# Minibinder variants against an ASCH domain-containing protein

The target was an ASCH domain-containing protein.

Target sequence: MLTLPIKRKWFDMICKGQKREEYREPSEYWRVRFNKAMNEYHGCRGQVFKVFPIQIRAGYRADCPTAKLWVHCIYGKGGAREWGANPEKNYFVLQILHVEKIENWEWRD

Starting binder sequence: MAKYKFVVVQVIYDKKGNQTVPEYPKEVKTEKEAKKQAKKFIKEMDKLAKNSKGYTVAAFKLEDSGPPVIAYEFVKENN

All structures and binding effects were computed rather than measured.

## Round 1: S65->N + P67->F

The S65->N + P67->F variant was predicted to bind far less avidly than the starting design, which was retained. In a binder loop, S65 had grazed target E100, and P67 had rested against target Y41 and W70. The variant could not be placed reliably on the target. Losing the rigid proline may have disturbed the loop, but the mutations were not separated.

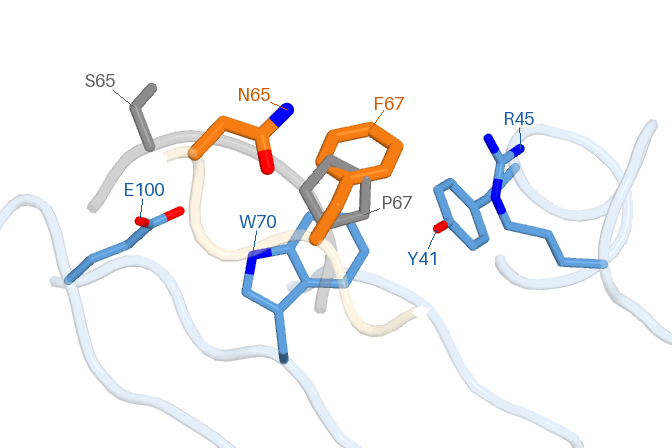
S65->N + P67->F near target Y41, R45, W70 and E100, with old side chains gray, new ones orange and target residues blue. Dashes in these pictures mark polar contacts in a single prediction; a bond that most other predictions lack is treated as absent in the text.

## Round 2: Y13->I + T20->W

Under Y13->I + T20->W, the modelled interaction was essentially unaffected, and the pair was not kept. In the binder's first strand, Y13 had packed against target V48, whereas I13 found no consistent partner. In the second strand, T20->W exchanged a marginal contact with target K77 for one with I74.

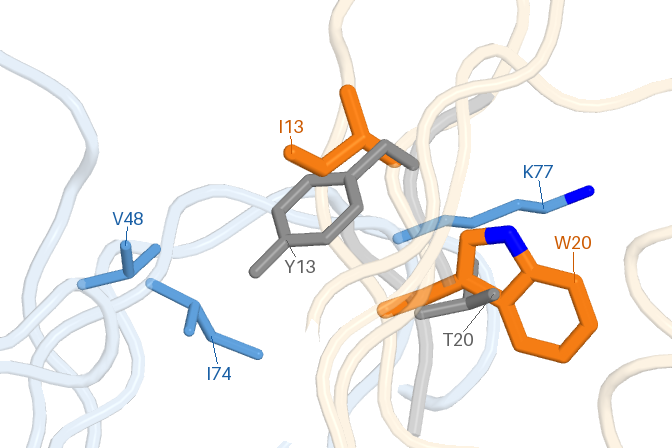
Y13->I + T20->W with target V48, I74 and K77.

## Round 3: E27->Y

Against the starting design, E27->Y won on predicted binding by a wide margin and became the best design so far. The glutamate, in the binder's third strand, had formed a salt bridge with target R20. Tyrosine instead lay against target G17 and R20 and hydrogen-bonded to the I96 backbone. A broad ring with a polar tip plausibly offered more than the charge pair had.

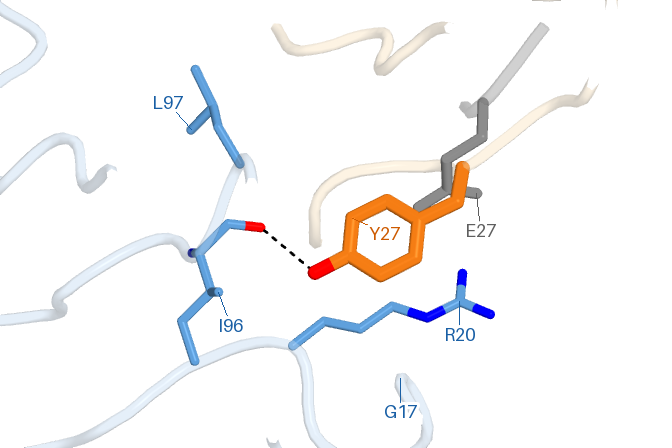
E27->Y with target G17, R20, I96 and L97.

## Round 4: Y27->K + P67->T

When Y27->K + P67->T was introduced, predicted affinity fell, and both were dropped. Lysine lost the tyrosine's contacts, only brushed target L97 and may have been repelled by target R20. T67 packed against target Y41 as well as the proline's partner, W70. Either mutation could have caused the decline.

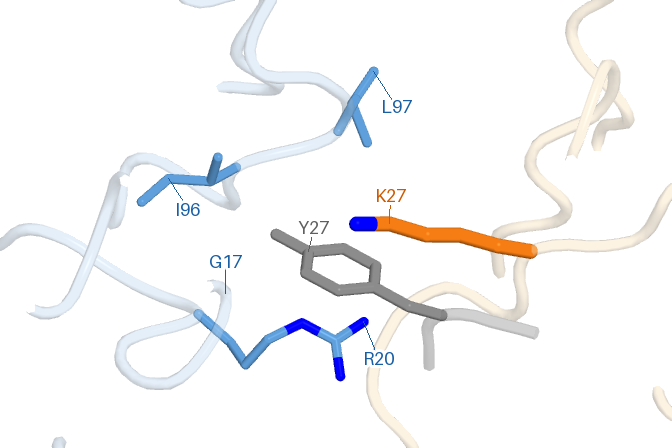
Y27->K with target G17, R20, I96 and L97.

## Round 5: Y13->I

Y13->I alone left the binder's computed hold much looser than that of the best design so far and was set aside. Isoleucine packed against target V48, which tyrosine had only skimmed in this background, so the local contact did not explain the result. Elsewhere, binder V7 and V9 lost target L97, and binder P25 lost target Q95.

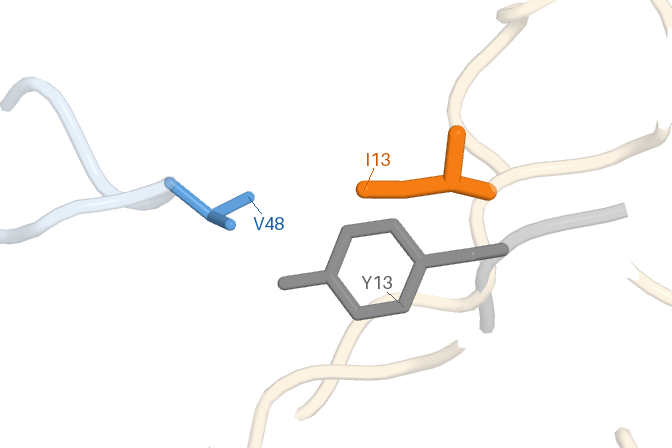
Y13->I beside target V48.

## Round 6: Y13->I + V21->S

With Y13->I + V21->S, the complex was expected to form more readily, and both mutations were carried forward. Binder position 13 stayed in marginal contact with target V48. In a binder loop, V21 had packed against target I74 and Q95, whereas serine hydrogen-bonded to Q95. Binder E73 also gained contacts with target G46 and Q47. Comparison with round 5 credited V21->S in this background, perhaps because a small polar side chain fitted better beside the glutamine.

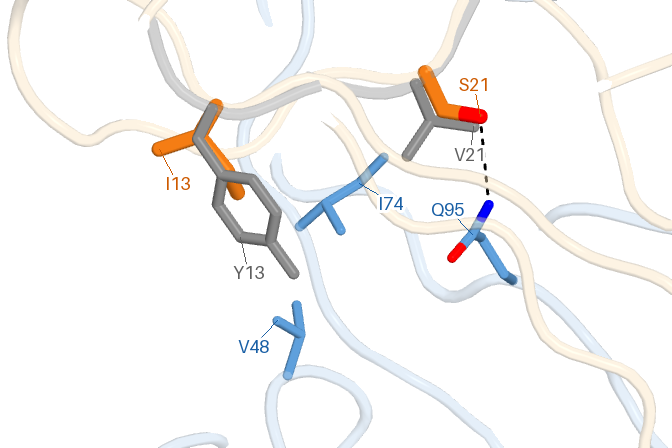
Y13->I + V21->S with target V48, I74 and Q95.

## Round 7: V9->M

The V9->M variant was predicted to bind about as well as the best design so far and was not adopted. Methionine kept this first-strand position against target F49 and L97 and also reached Q95. Hydrogen bonds lost from binder Q19 and E73 to the target backbone may have offset the extra packing.

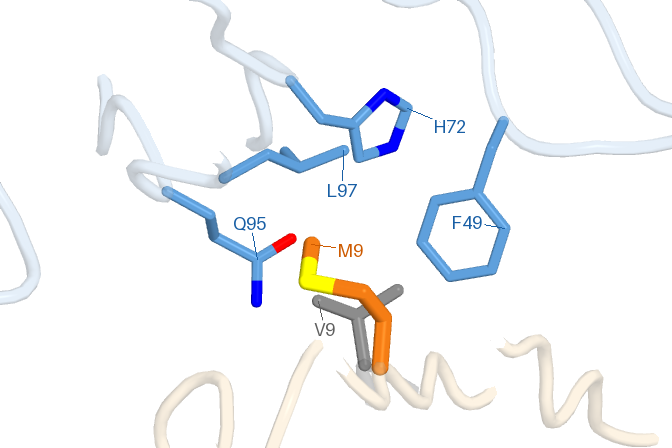
V9->M with target F49, H72, Q95 and L97.

## Round 8: F60->L

Under F60->L, the modelled interaction was disfavoured, so phenylalanine stayed. From the binder's fourth strand, its ring had spanned target C44, F49, V51 and L97. Leucine held only F49, suggesting that it was too small to cover this hydrophobic patch.

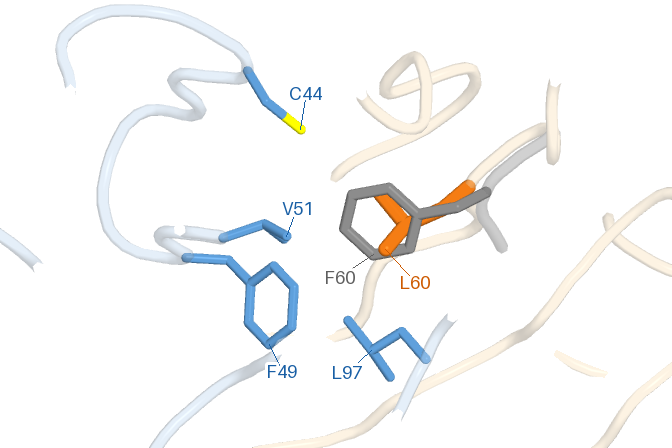
F60->L with target C44, F49, V51 and L97.

## Round 9: Q19->G + Y27->N

Against the best design so far, Q19->G + Y27->N roughly tied on predicted binding and was not kept. In the binder's second strand, glycine preserved the backbone pairing with target Y75 but lost the hydrogen bond to H72 and packing against I74. N27 replaced the tyrosine's contacts with a hydrogen bond to target R20. New packing by binder I70, E73 and V75 around target Q47 and V48 may have compensated.

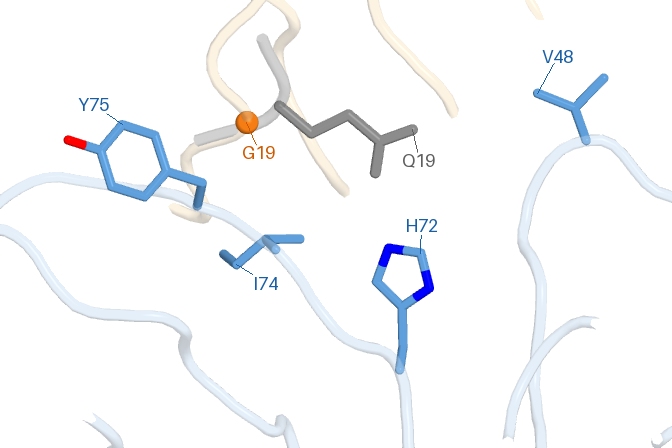
Q19->G with target V48, H72, I74 and Y75.

## Round 10: Q10->L

When Q10->L was put into the binder's first strand, predicted affinity rose, and the mutation was retained. Glutamine had lightly touched target F49 and Q95. L10 hydrogen-bonded to Q95 through its backbone, while binder S21 lost its bond to that residue. Since leucine's side chain cannot hydrogen-bond, it may have helped by positioning the strand.

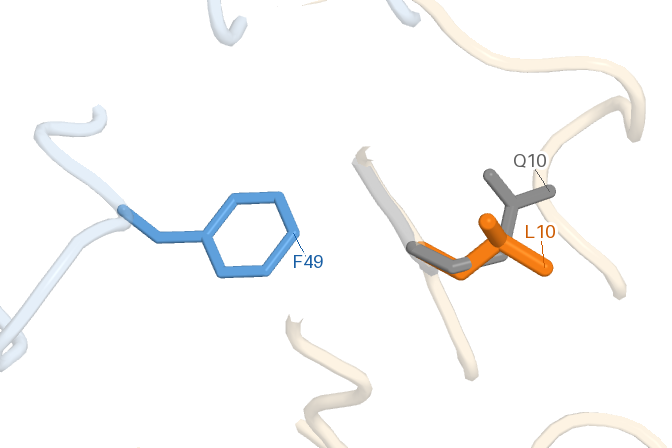
Q10->L beside target F49.

## Round 11: T56->V

T56->V left the computed hold about as it was, and threonine remained. Both similarly shaped residues packed from the binder's fourth strand against target V48 and F49, suggesting that the hydroxyl mattered little.

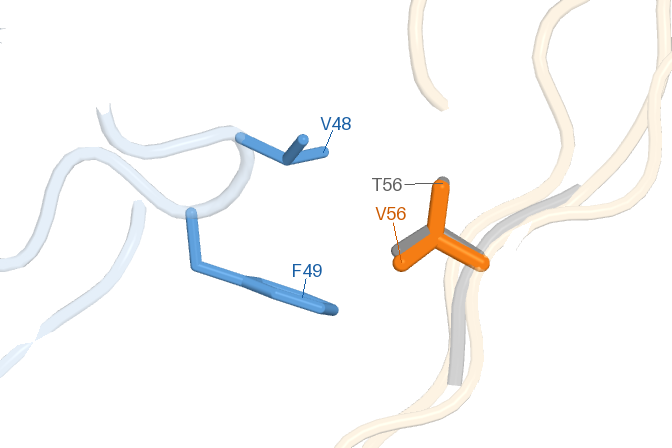
T56->V with target V48 and F49.

## Round 12: P67->T

After P67->T, the complex was expected to form far less readily, and the mutation was discarded. Both residues contacted target Y41 and W70, but binder V9, L10 and N18 lost contacts with target L97, Q95 and Y75, respectively. Proline's constraint on the loop may have helped seat the whole binder.

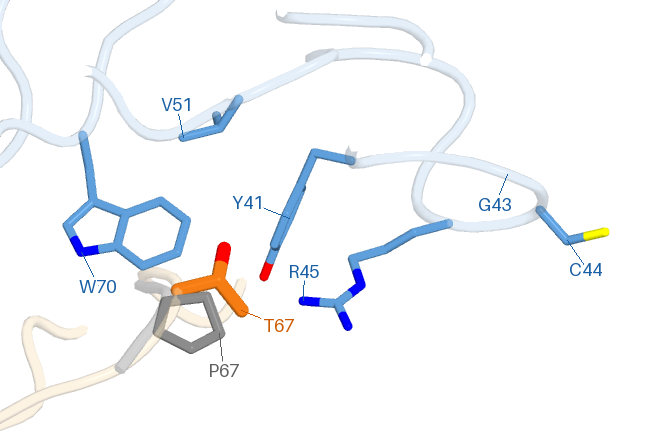
P67->T with target Y41, W70 and nearby residues.

## Round 13: L10->P + T56->A

The L10->P + T56->A variant was predicted to bind less avidly than the best design so far and was dropped. A56 still met target V48 and F49, but P10 lost the backbone hydrogen bond to target Q95 and only grazed F49. Proline lacks an amide hydrogen and often distorts strands, although its effect was not isolated.

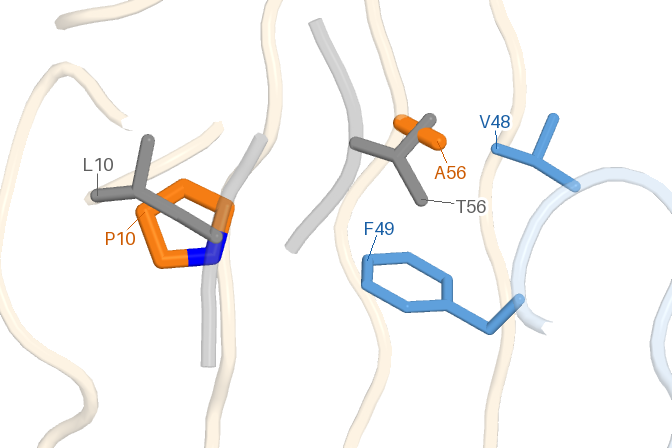
L10->P + T56->A with target V48 and F49.

## Round 14: N18->H + F60->I

Under N18->H + F60->I, the modelled interaction was strongly disfavoured, and neither was kept. In the binder's second strand, histidine lay against target Y75 as asparagine had. I60 retained target F49 but lost C44, V51 and L97. The resemblance to round 8 pointed to the missing ring, without excluding an effect of H18.

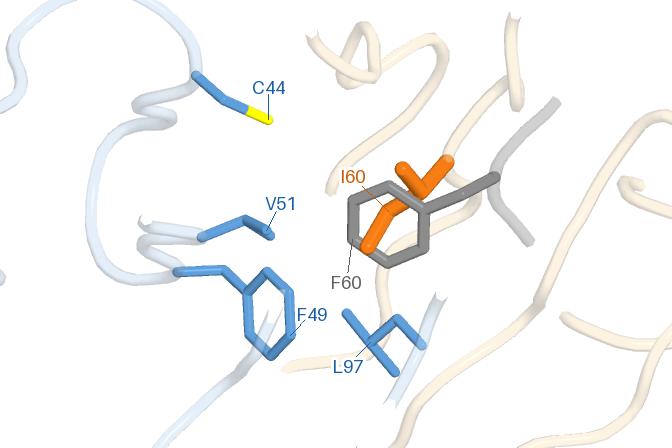
F60->I with target C44, F49, V51 and L97.

## Round 15: L62->Y

Against the best design so far, L62->Y lost on predicted binding and was rejected. Both residues packed from a binder loop against target H98. However, binder P67 lost target Y41, and binder E73 lost hydrogen bonds to the target backbone at V48 and F49. The bulkier ring may have shifted the binder.

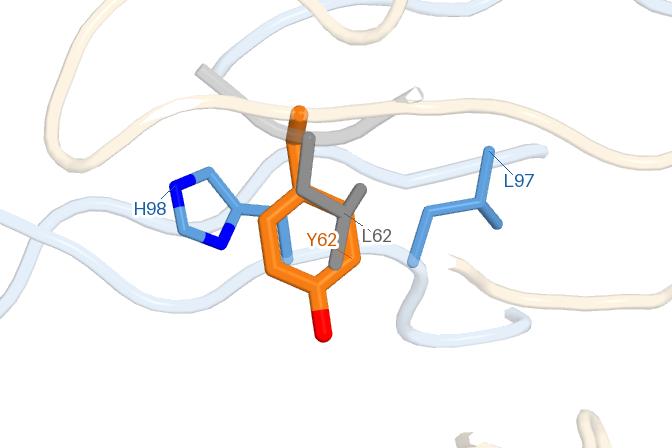
L62->Y with target L97 and H98.

## Round 16: P68->L

When P68->L was introduced, predicted affinity fell sharply, so proline stayed. In the same binder loop, P68 had rested against target C44 and W70. Leucine kept W70 but traded C44 for L97 and H98, while binder L10 and P25 lost contacts with target Q95. Loop shape seemed to matter more than added reach.

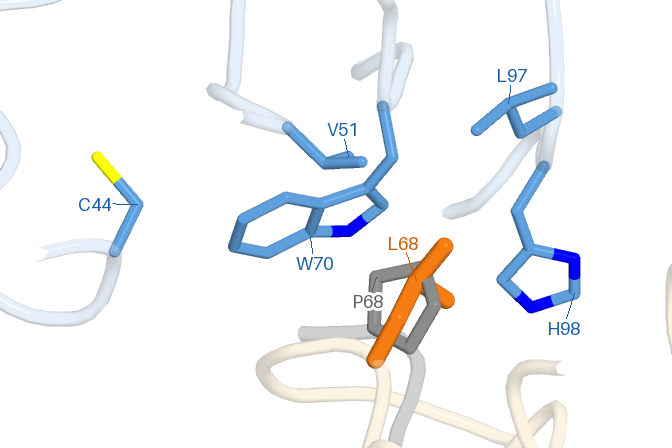
P68->L with target C44, V51, W70, L97 and H98.

## Final design

The best design overall carried Q10->L + Y13->I + V21->S + E27->Y. Its interface was modelled confidently, and it was predicted to bind far better than the start.

Final sequence: MAKYKFVVVLVIIDKKGNQTSPEYPKYVKTEKEAKKQAKKFIKEMDKLAKNSKGYTVAAFKLEDSGPPVIAYEFVKENN

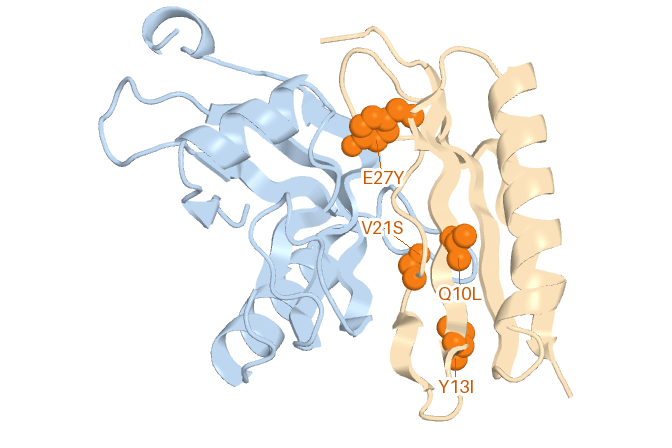
The final complex, with the target pale blue, the binder pale orange and side chains differing from the start as orange spheres.

## What this target wants from a binder

The predictions favoured phenylalanine at binder position 60, covering target C44, F49, V51 and L97. They also favoured prolines at binder 67 and 68 against target W70, and leucine at binder 62 beside target H98. Near target R20, binder position 27 did much better with tyrosine than glutamate, although asparagine matched tyrosine when paired with Q19->G.

Near target Q95, leucine was preferred at binder 10 and serine at binder 21, the latter tested only alongside I13. Against target F49, binder 9 accepted valine or methionine, and binder 56 threonine or valine.

The predictions argued against smaller aliphatic residues at binder 60, replacing either loop proline, tyrosine at 62, Y13->I on its own and, less certainly, proline at 10 or lysine at 27.